# Mutating a nanobody against a DUF2493 protein

The target is a DUF2493 domain-containing protein from the Terrabacteria group.

Here is its sequence: MRIAVIGSRNLTVSDLGKYLPDTVTEIVSGGAKGIDLCAKEYALAHNITLKEFLPDYKKYGRSAPLHRNLEIIQYADMVIAFWDGTSHGTKYVIQECKKMQKPLRLFLWKAPDFSNE

And here is the starting nanobody, numbered sequentially along the chain: EVQLVESGGGLVQPGGSLTLSCAASGSTSSIIVTAWYRQAPGKKRELVAGINDHGEQYYMDSVKGRFTISRDNAKNSVYLQMNSLRAEDTAVYYCAAMAGEGTIMRFYWGQGTLVTVSS

Structure prediction before any mutation:
């Protein structure tokens, strides 16, 4: 399976392999800091194929990260997300996975400030 | 909409055990992840443990081996079993859920339940 590992740039996960399915053949990430870097380091340490989708600012300008994220979602068989409850990039990916009915595994590492709803 | 009600807090001696419950009602099938947070006096609210809609559990290092999160889908409830309690575990414990309602993601919080670990 092609597994996208995405998440908030200010988070790290020390035991990433615990959250990956045994059927993983390729790790997919956005090449950013935080969770993306954890995914890269894990793939390299375990000789797992790594596919990085980098933003193409030449083609898309300021919307390049959004288009990059759509490419990741379309390419992967499943998305695993580690979210701090506030980052917009990860929020966008979660929302698009739900819209497209892409298999998603969410791990909420933090939550936004208190709300009484 | 989702409502969360915590229960099971109380006074316990160091080394003791306590089970917290988080009962969910309303649109519970929309819940993607449920987690326990705690806030001690003068400190920021911190993650304790979580469980997603696929039953995958995760824990902060400070509670690994002592706390266990679980879910009973029939009762729409999530539990936190706390063993080997220490004074530093004293806090108000909050249940939180993140739900996907159409294109909108919402966070819901319970009112909290106080756990006091003291001799």
């Amino acid at each position: 399976m092609r597994i996208a590992v995405i998440g908030s740039r200010n988070l790290t996960v020390s035991d990433l392999g615990k959250y990956l399915p045994d059927t993983v053949t390729e790790i997919v990430s956005g090449g950013a800091k935080g969770i993306d870097l954890c995914a890269k380091e894990y793939a390299l340490a375990h000789n797992i194929t790594l596919k990085e989708f980098l933003p193409d600012y030449k083609k898309y300008g300021r919307s390049a990260p959004l288009h990059r994220n759509l490419e990741i979602i379309q390419y992967a068989d499943m998305v695993i997300a580690f979210w701090d409850g506030t980052s917009h990039g990860t929020k966008y990916v979660i929302q698009e996975c739900k819209k497209m009915q892409k298999p998603l595994r969410l791990f909420l590492w933090k939550a936004p400030d208190f709300s009484n709803e | 909409e989702v409502q969360l009600v915590e229960s099971g807090g109380g006074l316990v001696q160091p080394g003791g055990s306590l089970t917290l419950s988080c009962a969910a009602s309303g649109s519970t099938s929309s819940i993607i992840v449920t987690a326990w947070y705690r806030q001690a006096p003068g400190k920021k609210r911190e993650l304790v443990a979580g469980i997603n809609d696929h039953g995958e559990q995760y824990y902060m290092d400070s509670v690994k081996g002592r706390f266990t999160i679980s879910r009973d889908n029939a009762k729409n409830s999530v539990y936190l079993q706390m063993n080997s309690l220490r004074a530093e575990d004293t806090a108000v414990y909050y249940c939180a859920a993140m739900a996907g309602e159409g294109t909108i993601m919402r966070f819901y919080w319970g009112q909290g339940t106080l756990v006091t670990v003291s001799s």

Every structure we look at, and every verdict on whether binding rises, falls or holds, comes from computation rather than measurement.

## 1. Arginine at position 100

We begin in the nanobody's CDR3, with arginine in place of Gly100. This is predicted to impair binding. Glycine only grazes the target's Lys98, and with arginine the complex cannot be modelled reliably. A positive charge beside that lysine may be unwelcome. Our template, the best design so far, remains the starting nanobody.

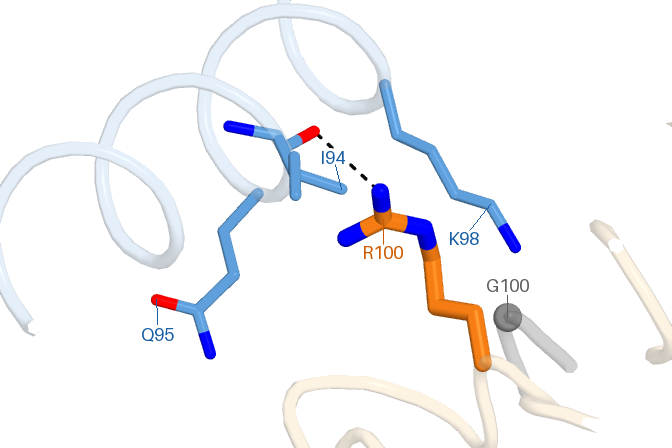
Arginine (orange) in place of Gly100 (gray), with the target's Ile94, Gln95 and Lys98 in blue. Throughout, dashed lines are the polar contacts of just the one model drawn; a bond that most other predictions lack is treated as absent in the text.

## 2. Tyrosine at position 33

In CDR1, take tyrosine in place of Val33. Computed binding goes down, so valine stays. It rests against the target's Leu108, and a large ring may not fit there, although this candidate gives us no trustworthy structure to check.

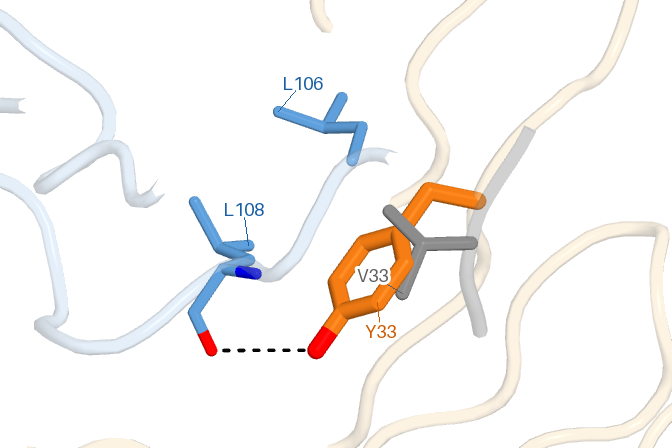
Tyrosine in place of Val33, near the target's Leu106 and Leu108.

## 3. Leucine at position 52

Over in CDR2, we have leucine in place of Asn52. The predicted effect is negative. Asparagine hydrogen-bonds to the backbone of the target's Leu106, which a leucine side chain cannot do. The candidate's placement is uncertain, but losing that bond is a plausible cause. We keep asparagine.

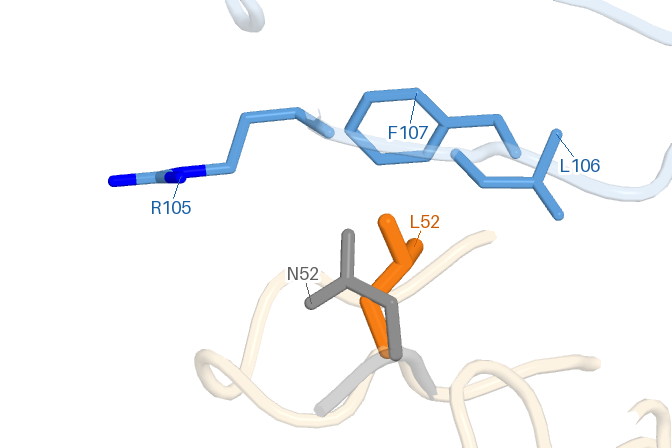
Leucine in place of Asn52, overlaid on the template's pose, with the target's Arg105, Leu106 and Phe107.

## 4. Tryptophan at position 100

Now consider tryptophan in place of Gly100. Computed binding goes up sharply, and this becomes the template. Where glycine hardly reached the target, the indole ring lies against Ile94, Gln95 and Lys98 on a target helix. The gain probably comes from covering that surface: remember that even glutamine and lysine have hydrocarbon stretches for a ring to rest on.

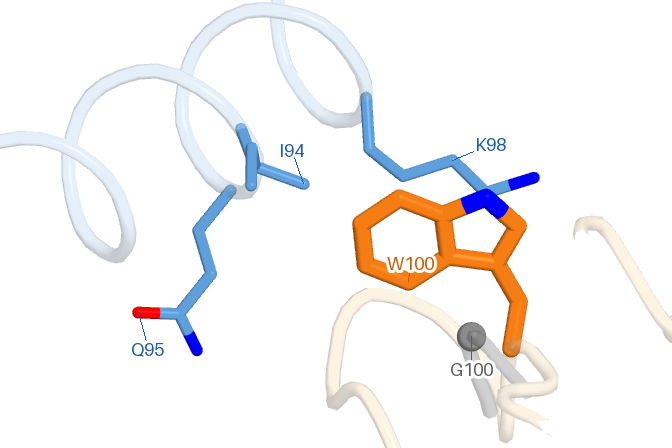
Tryptophan in place of Gly100, with the target's Ile94, Gln95 and Lys98.

## 5. Phenylalanine at position 58

Back in CDR2, phenylalanine in place of Tyr58 is predicted to impair binding. Both rings touch the target's Phe107, Leu108 and Trp109. Without the hydroxyl, however, the hydrogen bond to the target's Leu108 backbone disappears, along with the contact to its Tyr19. The nanobody's Val33 also loses touch with Leu108. We can suspect that the hydrogen bond matters, and the template stands.

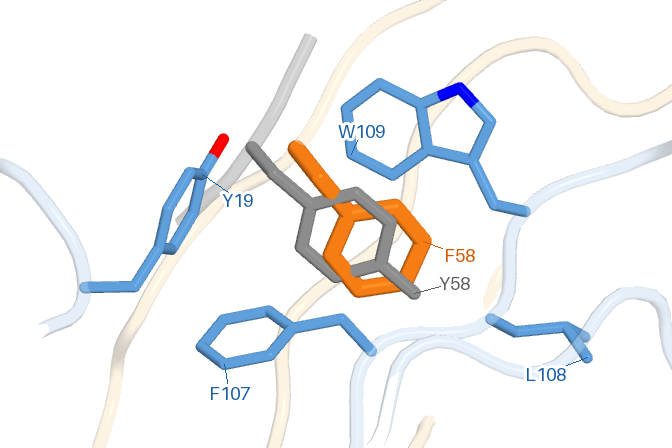
Phenylalanine in place of Tyr58, among the target's Tyr19, Phe107, Leu108 and Trp109.

## 6. Leucine at position 32

With leucine in place of Ile32, in CDR1, computed binding is about the same. Either isomer leans on the target's Leu106, so the exact branching seems unimportant. Isoleucine stays.

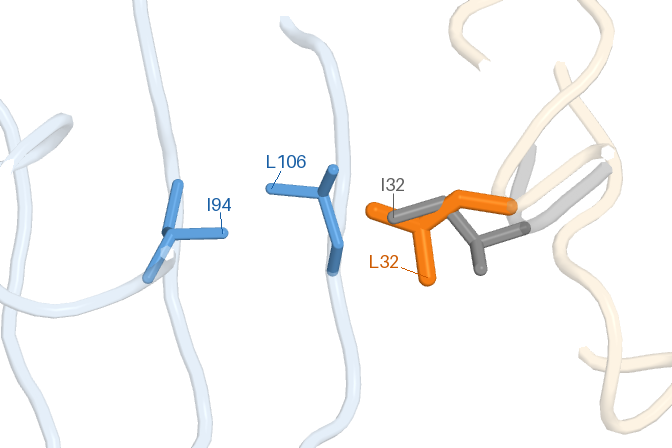
Leucine in place of Ile32, with the target's Ile94 and Leu106.

## 7. Aspartate at position 100

Next comes aspartate in place of Trp100. The predicted effect is strongly negative. We give up the ring that covers the target's Ile94, Gln95 and Lys98, and no dependable arrangement of the complex emerges. A short, charged side chain is presumably a poor substitute for that broad surface. The template keeps tryptophan.

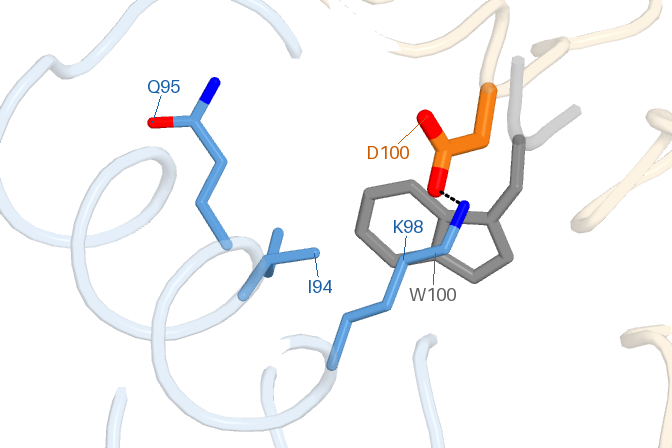
Aspartate in place of Trp100, beside the target's Ile94, Gln95 and Lys98.

## 8. Arginine at position 104

Further along CDR3, arginine in place of Ile104 is predicted to improve binding, and we carry it forward. Neither residue makes a persistent contact with the target, though elsewhere the nanobody's Phe107 now meets the target's Phe114. Perhaps a polar residue suits this spot in the loop, but the contacts do not really explain the gain.

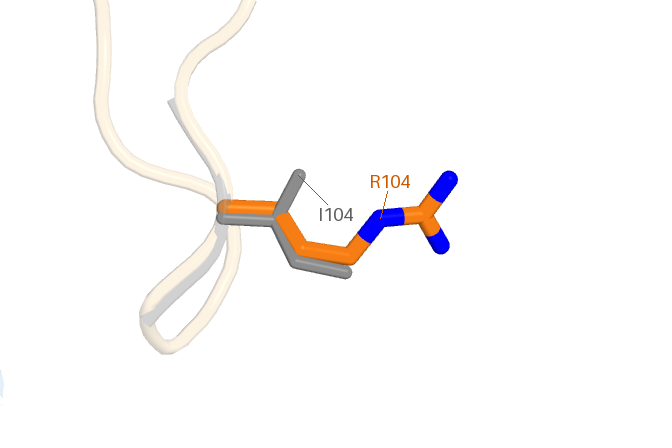
Arginine in place of Ile104, with no target residue near enough to draw.

## 9. Leucine at position 105

Next door, leucine in place of Met105 has a roughly neutral predicted effect. Methionine sits against the target's Trp83, Lys91, Ile94 and Gln95. Leucine lets go of Lys91, keeps the rest and adds a backbone hydrogen bond to Gln95, while some contacts elsewhere lapse. Either hydrophobic side chain seems to serve, and methionine remains.

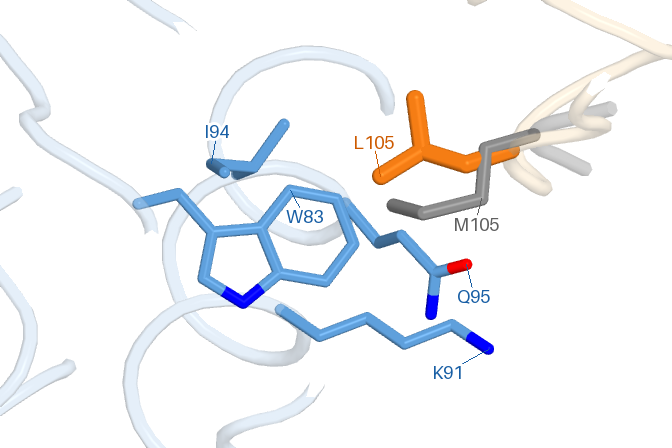
Leucine in place of Met105, with the target's Trp83, Lys91, Ile94 and Gln95.

## 10. Aspartate at position 98

Still in CDR3, take aspartate in place of Met98. Computed binding goes down steeply, and the template is unchanged. Methionine nestles against the target's Trp83 and Leu106. We have no reliable structure for aspartate, but burying a charge among such nonpolar neighbours would likely be costly.

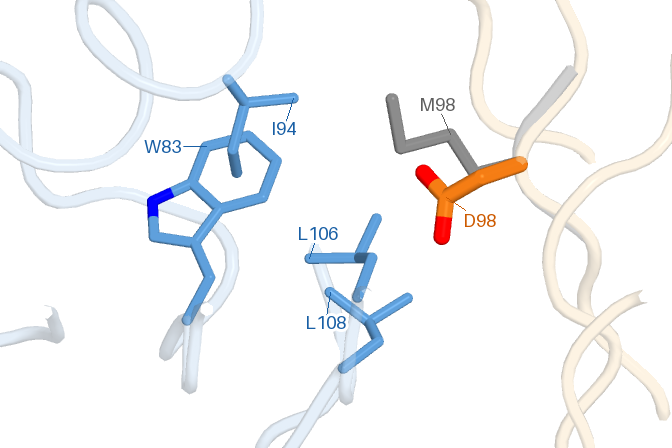
Aspartate in place of Met98, overlaid on the template's pose, with the target's Trp83, Ile94, Leu106 and Leu108.

## 11. Leucine at position 98

At the same position, take leucine in place of Met98. The predicted effect is positive, giving us a new template. Leucine keeps the contact with the target's Trp83 but no longer reaches its Leu106. Elsewhere, the nanobody's Phe107 trades the target's Phe114 for Gly85, and its Val33 and Tyr37 lose their contacts with the target's Leu108. So added contact is not the explanation; a less flexible hydrophobic side chain may simply fit more easily.

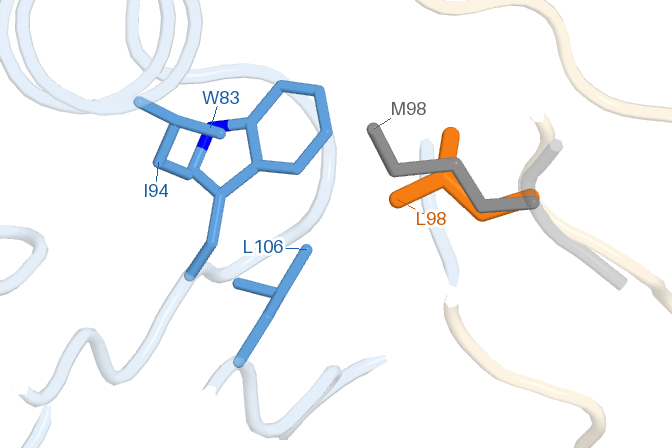
Leucine in place of Met98, near the target's Trp83, Ile94 and Leu106.

## 12. Methionine at position 57

In CDR2, methionine in place of Gln57 leaves computed binding essentially level. Glutamine skims the target's Lys18 and Tyr19, and methionine only brushes Lys18. Other contacts shuffle, with the nanobody's Met60 taking over from Tyr37 at the target's Lys110. Position 57 looks peripheral, and we stay with glutamine.

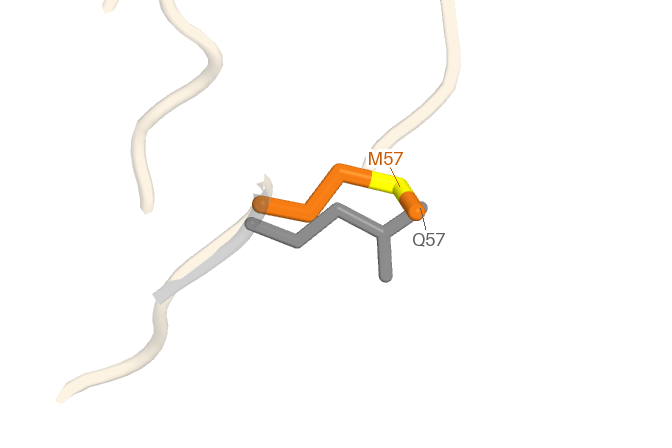
Methionine in place of Gln57, with no target residue close enough to show.

## 13. Glutamine at position 56

Now we have glutamine in place of Glu56, also in CDR2. Binding is predicted to change little. The salt bridge to the target's Arg105 goes, while the contact with its Phe107 survives. That suggests the bridge contributes little overall, as often happens when water competes for the charges. Glutamate stays in the template.

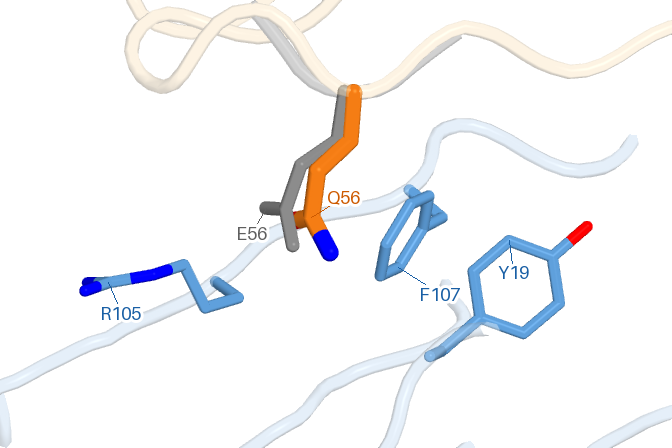
Glutamine in place of Glu56, with the target's Tyr19, Arg105 and Phe107.

## 14. Glutamate at position 100

This candidate has glutamate in place of Trp100, and it is predicted to impair binding. Glutamate touches the target's Lys98 and forms a salt bridge with it, but leaves Ile94 and Gln95 behind, and some framework contacts shift too. The charge pair apparently cannot repay the lost packing, though it may explain why the penalty is milder than with aspartate. We retain tryptophan.

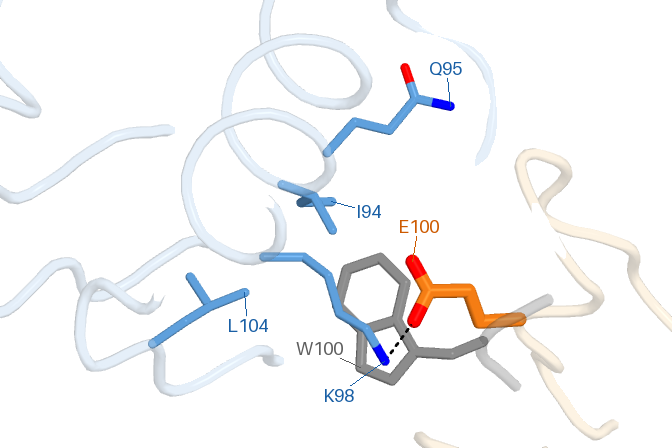
Glutamate in place of Trp100, with the target's Ile94, Gln95, Lys98 and Leu104.

## 15. Asparagine at position 104

For asparagine in place of Arg104, the predicted effect is about neutral. Arginine has only a glancing contact with the target's Gln95 in this template, whereas asparagine hydrogen-bonds to it. Meanwhile the nanobody's Arg45 parts from the target's Ala111. Polarity may matter more here than charge. Arginine remains.

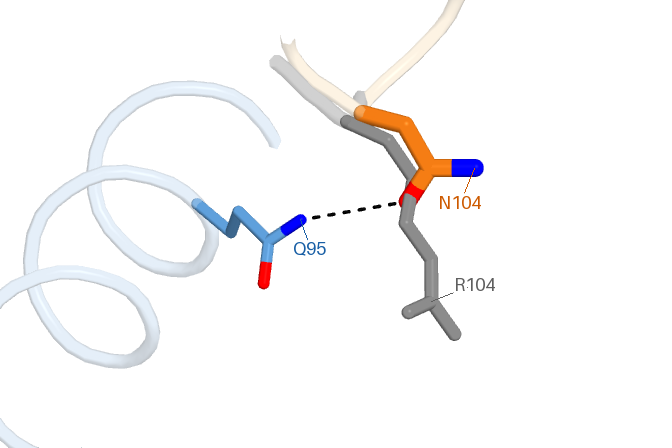
Asparagine in place of Arg104, beside the target's Gln95.

## 16. Asparagine at position 58

We return to CDR2 with asparagine in place of Tyr58. Computed binding goes up, and the mutation joins the template. Asparagine gives up the ring's packing against the target's Tyr19, Phe107 and Leu108, yet still touches its Trp109 and hydrogen-bonds to the Leu108 backbone. The nanobody's Val33 and Leu47 now settle against Leu108, while its Tyr37 releases the target's Lys110 and Ala111.

Compare this with phenylalanine, which keeps the ring, loses the bond and fares worse than tyrosine. Together they suggest that the hydrogen bond matters more than the ring, and that a smaller residue may let its neighbours close in.

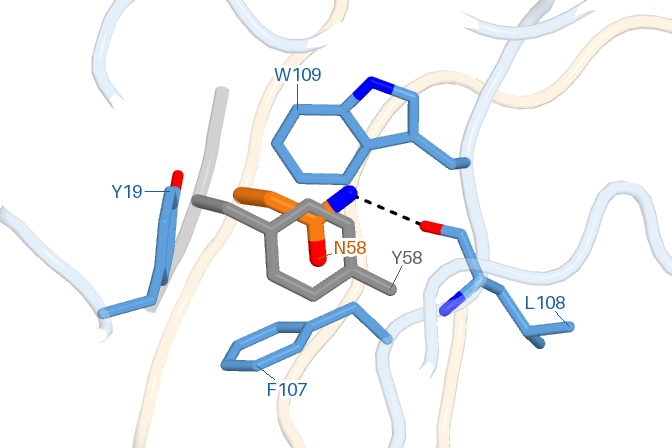
Asparagine in place of Tyr58, among the target's Tyr19, Phe107, Leu108 and Trp109.

## 17. Tryptophan at position 56

Nearby, tryptophan in place of Glu56 is predicted to impair binding severely, so we keep glutamate. The ring maintains contact with the target's Phe107 and reaches its Lys18 and Tyr19, but the salt bridge to Arg105 is gone. Glutamine loses that bridge harmlessly, so bulk is the likelier problem. Notice that touching more of the target need not help.

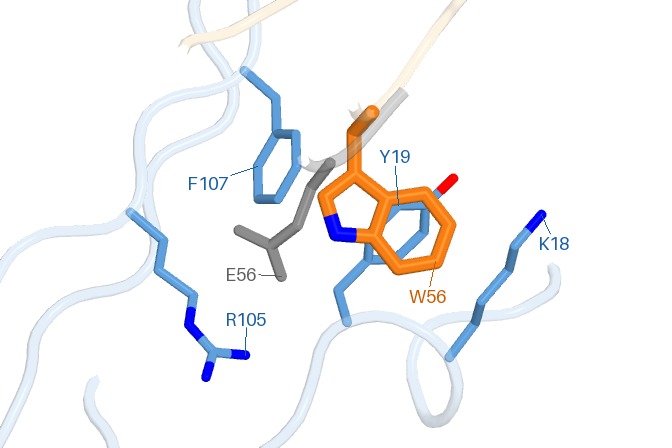
Tryptophan in place of Glu56, with the target's Lys18, Tyr19, Arg105 and Phe107.

## 18. Serine at position 107

In the nanobody's CDR3, consider serine in place of Phe107. Computed binding holds about steady, and the template stands. Phenylalanine lies against the target's Trp83, Gly85 and Leu108, while serine makes no lasting contact. Its neighbours may compensate: Leu98 now reaches the target's Leu108, and Trp100 reaches the target's Leu104.

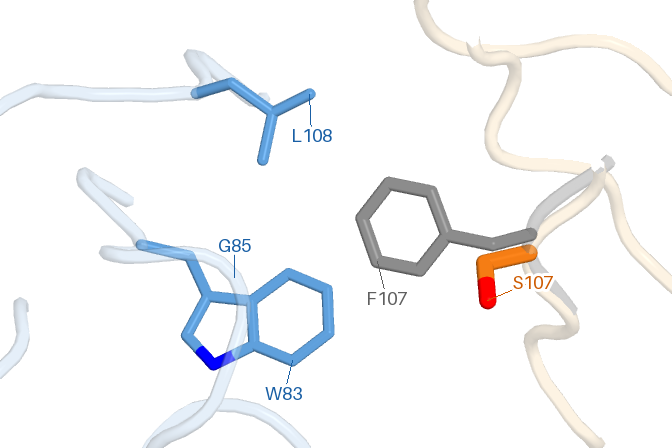
Serine in place of the nanobody's Phe107, with the target's Trp83, Gly85 and Leu108.

## What this target wants from a binder

The best design overall is candidate 16, carrying Asn58, Leu98, Trp100 and Arg104. It is predicted to bind far better than the starting nanobody, and its interface is modelled with confidence.

Here is its sequence: EVQLVESGGGLVQPGGSLTLSCAASGSTSSIIVTAWYRQAPGKKRELVAGINDHGEQNYMDSVKGRFTISRDNAKNSVYLQMNSLRAEDTAVYYCAALAWEGTRMRFYWGQGTLVTVSS

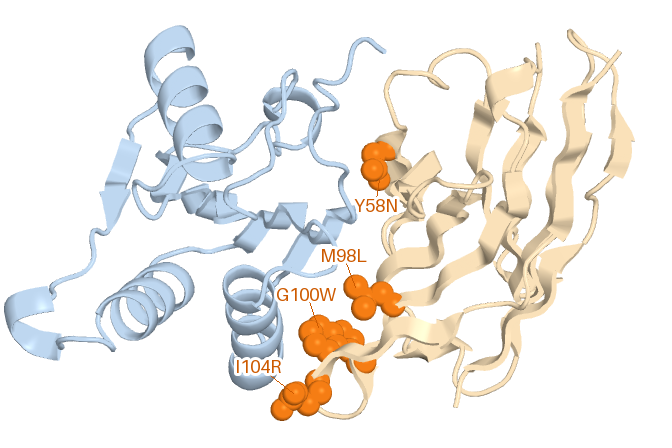
The whole final complex, with the target in pale blue, the nanobody in pale orange and the side chains that differ from the start as orange spheres.

So, in CDR3, the predictions favor hydrophobic coverage. Tryptophan at 100, across the target's Ile94, Gln95 and Lys98, brings the largest gain. Leucine is preferred at 98, against the target's Trp83, and methionine or leucine serves at 105. Position 104 appears to favor a polar residue, for reasons the contacts leave open.

In CDR2, the predictions favor hydrogen bonds to the backbone of a target strand, from the nanobody's Asn52 to Leu106 and from its Asn58 to Leu108. Aliphatic residues at CDR1 positions 32 and 33 rest against that same strand. There seems to be latitude at nanobody positions 57 and 107, and in the charge at 56.

They disfavor charged residues at 100, aspartate at 98, large rings at 33 and 56, and side chains at 52 or 58 that cannot hydrogen-bond to the target's backbone.